The target was Globin, with this sequence: MTGTSKPEIPVLIYRYQGPRRNIGYTLSPFYLKEQPDVSMDDMLFIYAVDFDYIQPFLEKHYPLIDALTGESMEKFDPCWDNPLMKEAWLMILEDLEQHPVEELELRSFIERFTFWIRKHVHQADGIEVSGNL

The starting antibody Fv, numbered sequentially along each chain, was: VH: QITLKESGPTLVKPTQTLTLTCTFSGFSLRSSATGVSWIRQPPGKALEWLALIKYLDLTNNNPSLKSRLTVTKDTSKNQVVLTMTNMDPVDTATYYCARVYRESRLDYWGQGTLVTVSS VL: DIQMTQSPSSLSTSVGDRVTITCRASQGIKRYLAWYQQKPGKAPKLLIYEASTLQSGVASRFSGSGSGTDFTFTISSLQPEDVATYFCQQHVRNVFTFGQGTKLEIK

All structures and outcomes described here came from computational prediction of the interface, and none was measured.

## Mutant 1

H:T34K and H:E103R added positive charge (H: and L: mark the antibody's heavy and light chains; target residues have no prefix). H:Thr34 had grazed Trp80, while H:Glu103 had made a backbone hydrogen bond to Asp77 despite their like charges.

Predicted binding was far weaker, and the complex could not be modelled reliably. Any relief of repulsion near Asp77 was apparently outweighed, though neither mutation could be blamed individually.

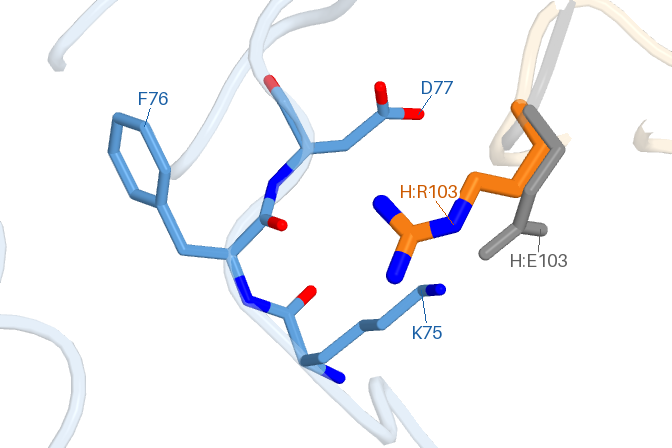
H:E103R, overlaid on the incumbent's pose near Lys75, Phe76 and Asp77, with the old side chain gray, the new one orange and target residues blue. Throughout, dashed lines are the polar contacts of just the one model drawn; the description keeps to bonds found in a majority of the models.

## Mutant 2

This mutant combined H:Y55Q, H:L56E, H:R102V and L:V92Y. H:Arg102, in CDR-H3, had packed against Met73 and Trp80 and hydrogen-bonded to Asn82 and the backbones of Lys75 and Asp81. H:Tyr55 had rested against Gln35 and Glu128; the other two residues had made only marginal contact.

It was far inferior by the score, with no dependable pose. Losing the arginine's network plausibly contributed.

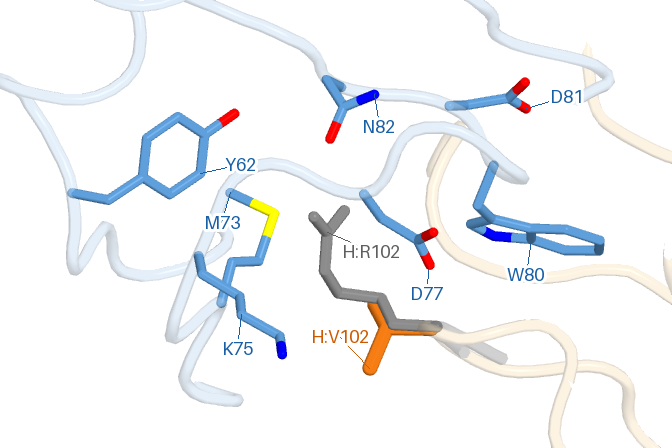
H:R102V, overlaid on the incumbent's pose among Met73, Lys75, Trp80, Asp81 and Asn82.

## Mutant 3

H:R102E alone reversed the charge of that arginine beside Met73 and Trp80.

The mutation was expected to hurt greatly, and the binding geometry became uncertain. Glutamate cannot donate hydrogen bonds to backbone carbonyls, and nearby Asp77 and Asp81 probably repelled it.

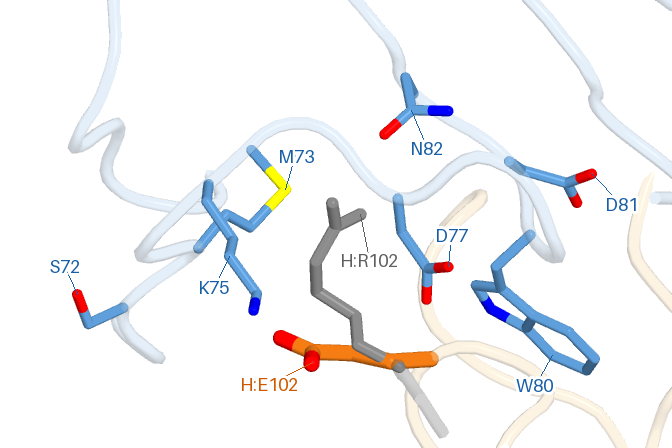
H:R102E, overlaid on the incumbent's pose near Met73, Asp77, Trp80 and Asp81.

## Mutant 4

H:L52V, H:L56Y, H:Y101V and L:Y32E came together. H:Leu52 had lain against Trp80, H:Tyr101 against Glu71, and L:Tyr32 against Cys79 and Leu133. H:Leu56 had brushed Ser28, Gln35 and Glu128.

This was expected to be a much weaker binder, and no trustworthy pose emerged. Shrinking two packing residues while placing a charge by a nonpolar patch may have been responsible.

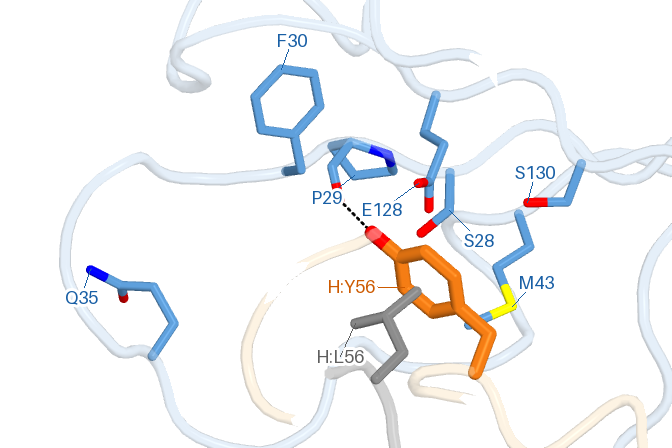
H:L56Y near Ser28, Phe30, Gln35, Met43 and Glu128.

## Mutant 5

The mutations were H:S32I, H:L52I, H:K54S and H:Y101L. H:Lys54, in CDR-H2, had packed against Trp80 and formed a salt bridge with Asp81. H:Ser32 had skimmed Asp66, while H:Leu52 and H:Tyr101 had met Trp80 and Glu71, respectively.

Predicted binding was much weaker, leaving the starting design as the incumbent. Without a reliable complex, the deleted salt bridge was only a likely suspect.

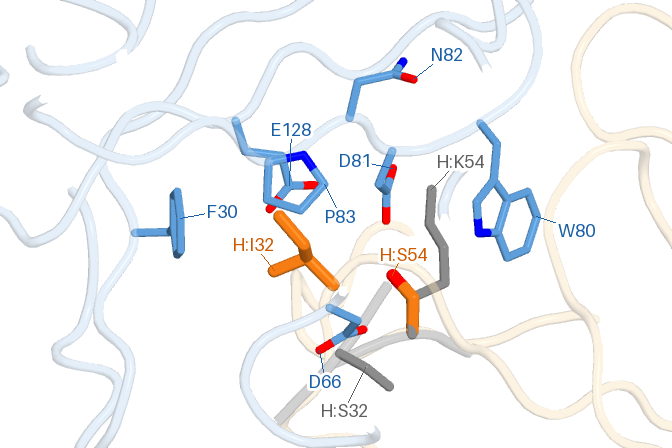
H:S32I and H:K54S, overlaid on the incumbent's pose near Asp66, Trp80, Asp81 and Pro83.

## Mutant 6

L:Y32W enlarged the CDR-L1 aromatic residue that had touched Cys79 and Leu133.

The mutant was inferior by the score. Tryptophan packed against Pro78 and Cys79 but not Leu133, suggesting that the larger ring fitted this site less well.

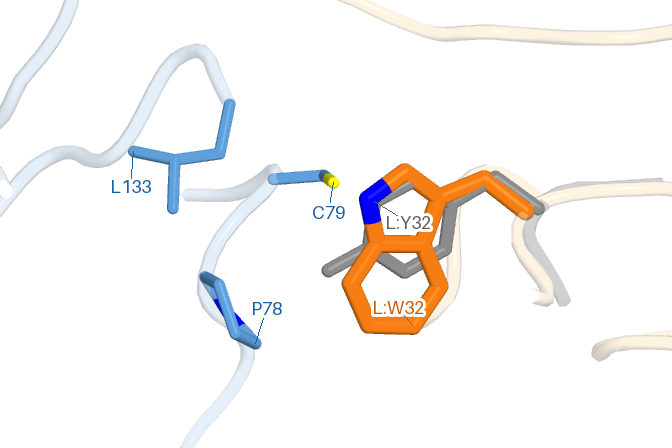
L:Y32W beside Pro78, Cys79 and Leu133.

## Mutant 7

L:H91F replaced a CDR-L3 histidine that had leaned on Cys79.

Predicted binding was stronger, and this mutant became the incumbent. L:Phe91 packed against Trp80, although H:Tyr55 lost its packing with Glu128. A nonpolar ring probably suited the hydrophobic Cys79–Trp80 surface better than histidine, whose polar nitrogens are costly to bury.

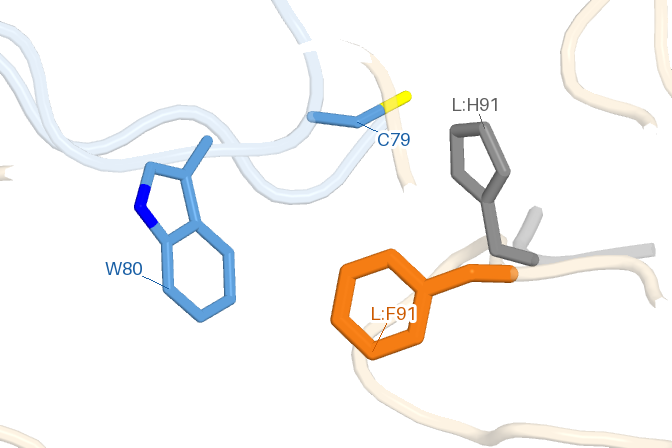
L:H91F beside Cys79 and Trp80.

## Mutant 8

H:K54R was paired with L:V92T. The lysine had engaged Trp80 and Asp81, whereas the valine had scarcely reached Leu133.

The pair was expected to help, and both mutations were carried forward. H:Arg54 kept the packing and the salt bridge, L:Thr92 settled against Leu133, and H:Arg102 gained packing with Trp80. Arginine's flat, charged head may have suited a neighbouring indole and carboxylate, but its contribution could not be separated from the threonine's.

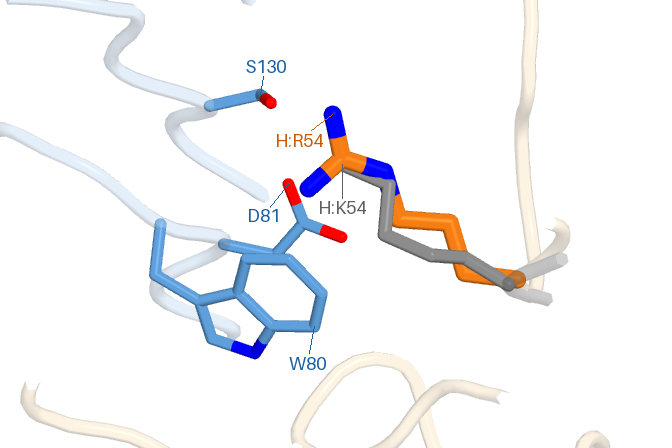
H:K54R near Trp80, Asp81 and Ser130.

## Mutant 9

H:R99Y and H:R102Y exchanged two CDR-H3 arginines for aromatics. H:Arg99 had formed a salt bridge with Glu71, and H:Arg102 had held its network around Trp80.

By the score, the mutant was far inferior. Its placement on the target was uncertain, perhaps because tyrosines could not reproduce the arginines' charge and hydrogen bonding against an acidic surface.

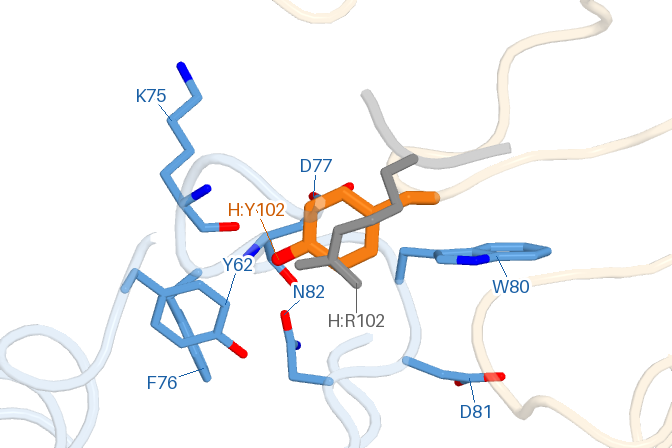
H:R102Y, overlaid on the incumbent's pose near Lys75, Asp77, Trp80, Asp81 and Asn82.

## Mutant 10

H:S104I altered a CDR-H3 serine that had only brushed Asp77 and Cys79.

A far weaker binder was expected. Isoleucine found no lasting target contact. Elsewhere, H:Ser31 left Leu68, H:Ser32 engaged Trp80 and Pro83, and the charge of H:Glu103 no longer lay near Asp77. These shifts did not explain so large a penalty, although the branched side chain might have disturbed the loop.

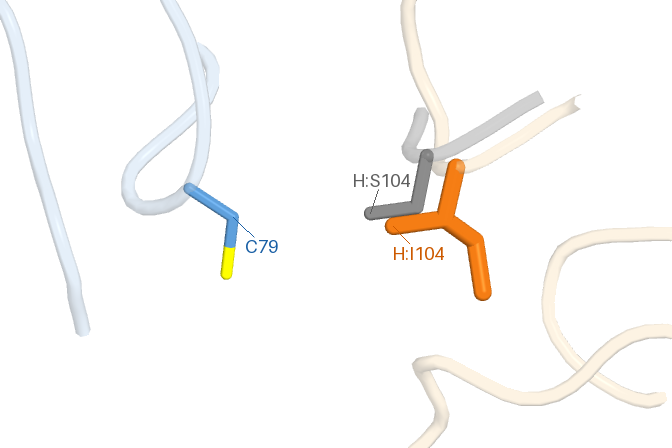
H:S104I near Cys79.

## Mutant 11

H:R102V, now on its own, shortened the residue that had contacted Met73, Lys75, Trp80, Asp81 and Asn82.

Predicted binding was weaker. Valine retained the packing against Met73 and Trp80 but none of the hydrogen bonds; H:Ala33 also met Pro83, and H:Ser31 lost Leu68. The penalty was milder than glutamate's had been in the starting design, suggesting that a nonpolar residue could do part of the arginine's job.

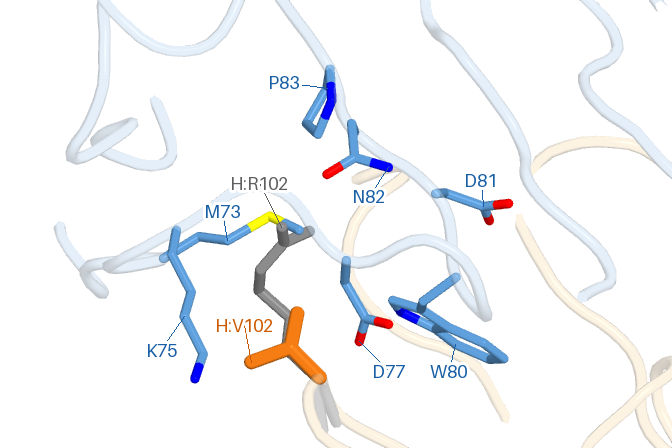
H:R102V among Met73, Lys75, Trp80, Asp81 and Asn82.

## Mutant 12

H:Y55V accompanied H:R99S. In the incumbent, H:Tyr55 had packed against Phe30 and Gln35 and hydrogen-bonded to Gln35 and the Tyr31 backbone. H:Arg99 had paired with Glu71.

Together they were expected to hurt severely. Neither replacement maintained contact with the target, H:Leu56 lost Met43, and H:Tyr101 lost Glu71 and Ser72. The shorter side chains probably could not reach their partners, loosening their neighbours as well.

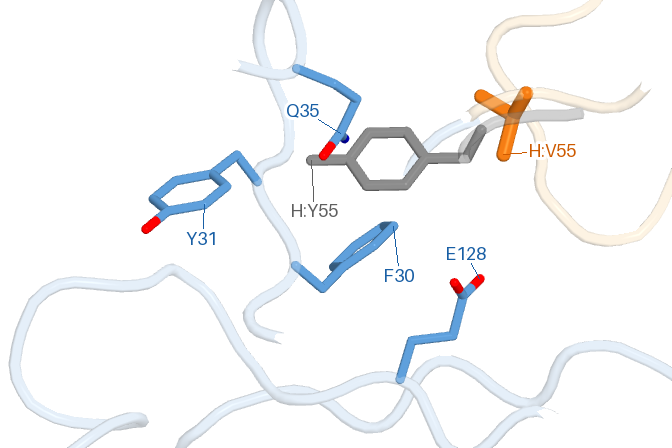
H:Y55V near Phe30, Tyr31, Gln35 and Glu128.

## Mutant 13

H:R54Y replaced the arginine that had lain against Trp80 and formed a salt bridge with Asp81.

Predicted binding was far weaker, and no convincing pose was found. Since both lysine and arginine had served here, a positive charge facing Asp81 seemed to matter more than aromatic surface.

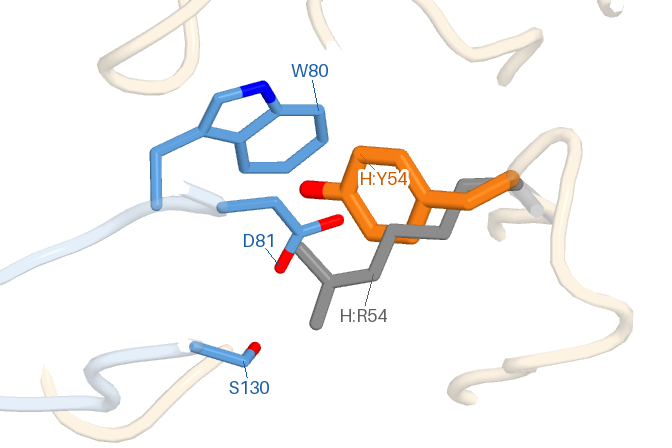
H:R54Y, overlaid on the incumbent's pose near Trp80, Asp81 and Ser130.

## Mutant 14

L:Y32R introduced a charge where tyrosine had packed against Cys79.

The mutant was roughly equal by the score, and the incumbent stayed. Arginine preserved the Cys79 contact, while H:Arg102 lost its packing with Trp80. An aromatic ring was apparently dispensable at this light-chain position.

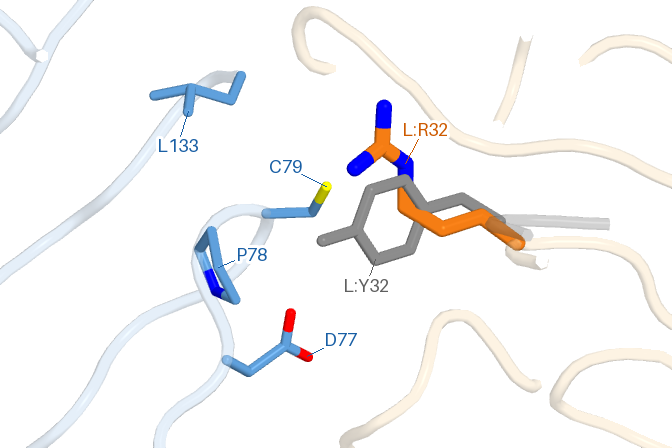
L:Y32R near Asp77, Pro78, Cys79 and Leu133.

## Mutant 15

H:Y55R, H:L56N and H:L58K in CDR-H2 were combined with L:Y32F. H:Tyr55 had contacted Phe30, Tyr31 and Gln35, both leucines had rested against Met43, and L:Tyr32 had touched Cys79.

The mutant was expected to be a stronger binder and became the incumbent. H:Arg55 packed against Phe30 and hydrogen-bonded to the Tyr31 and Leu32 backbones. H:Asn56 hydrogen-bonded to Gln35, and H:Lys58 formed a salt bridge with Asp81 and a hydrogen bond to Ser130. L:Phe32 covered Pro78 and Cys79.

CDR-H1 also rearranged, giving up Leu68 and Glu128 as H:Ser31 bonded to Glu71 and the H:Ser32 backbone to Asp66 and Trp80. Polar partners probably matched this region better than the leucines had, although no single mutation could be credited.

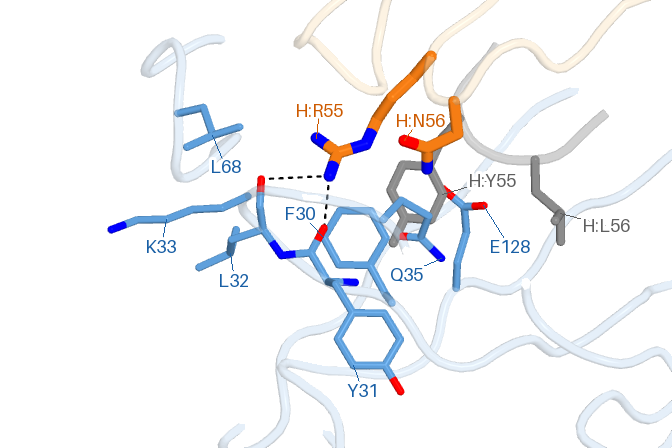
H:Y55R and H:L56N near Phe30, Tyr31, Leu32 and Gln35.

## Mutant 16

H:A33V enlarged a CDR-H1 alanine that had sat against Met73.

Predicted binding was essentially unchanged, so alanine was retained. Valine touched both Glu71 and Met73, and H:Ser32 gained a hydrogen bond to Asp66, but H:Glu103 lost its packing with Lys75. The gains and the loss may have cancelled.

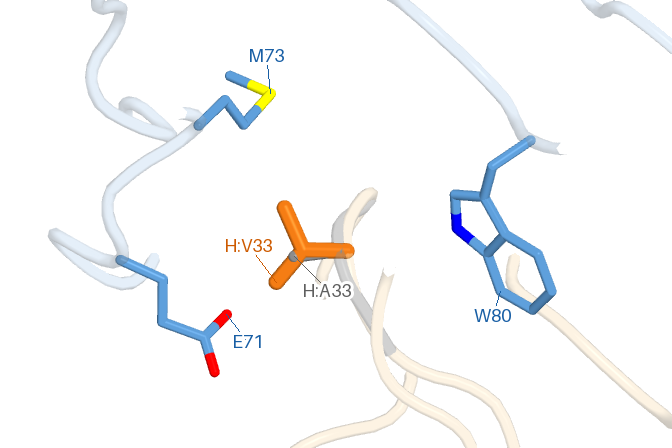
H:A33V near Glu71, Met73 and Trp80.

## Mutant 17

H:R55Y, H:Y101R, L:T92V and L:R93Y were made together. H:Arg55 had engaged Phe30 through Leu32, H:Tyr101 had grazed Glu71 and Ser72, and L:Thr92 had touched Leu133. L:Arg93 had packed against Ile23 and paired its backbone with those of Asn132 and Leu133.

The combination was inferior by the score. H:Arg101 gained a salt bridge with Glu71, and the light-chain contacts persisted. H:Tyr55 kept Phe30 and reached Asp81 and Glu128, but lacked the bonds to Tyr31 and Leu32. H:Asn56 moved from Gln35 to Asp81, and H:Ala33 lost Met73. Disruption around CDR-H2 may have outweighed the gains, though the cause was not isolated.

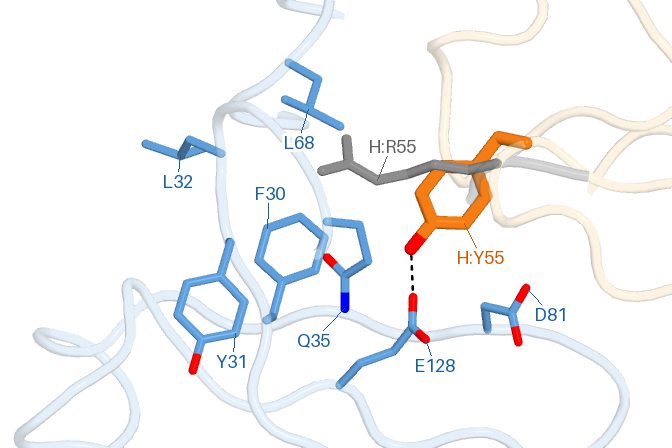
H:R55Y near Phe30, Tyr31, Leu32, Asp81 and Glu128.

## What the predictions favored

Mutant 15 was the best overall, with a confidently modelled interface and far stronger predicted binding than the starting design. It carried H:K54R, H:Y55R, H:L56N, H:L58K, L:Y32F, L:H91F and L:V92T.

Its sequence was: VH: QITLKESGPTLVKPTQTLTLTCTFSGFSLRSSATGVSWIRQPPGKALEWLALIRRNDKTNNNPSLKSRLTVTKDTSKNQVVLTMTNMDPVDTATYYCARVYRESRLDYWGQGTLVTVSS VL: DIQMTQSPSSLSTSVGDRVTITCRASQGIKRFLAWYQQKPGKAPKLLIYEASTLQSGVASRFSGSGSGTDFTFTISSLQPEDVATYFCQQFTRNVFTFGQGTKLEIK

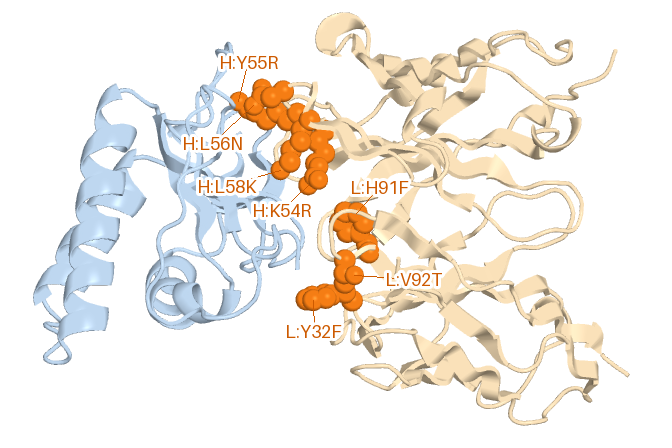
The final complex, with the target pale blue, the binder pale orange and side chains that differ from the start as orange spheres.

The predictions favored nonpolar packing around Trp80, supplied by H:Leu52, H:Val100 and L:Phe91, together with long, positively charged side chains. Single mutations most clearly supported L:Phe91, H:Arg54 opposite Asp81, and H:Arg102, which combined packing with hydrogen bonds.

Around this core, the favored design placed hydrogen-bond donors at H:Arg55, H:Asn56 and H:Lys58, and held the target's C-terminus with L:Thr92 and the L:Arg93 backbone, though these positions were varied only in groups. L:Phe32 covered Pro78 and Cys79, at a position that also accepted tyrosine or arginine.

The predictions disfavored tyrosine in place of H:Arg54, an acidic or short residue in place of H:Arg102, branched bulk at H:Ser104, tryptophan at L:32, and shortening H:55 and H:99 together.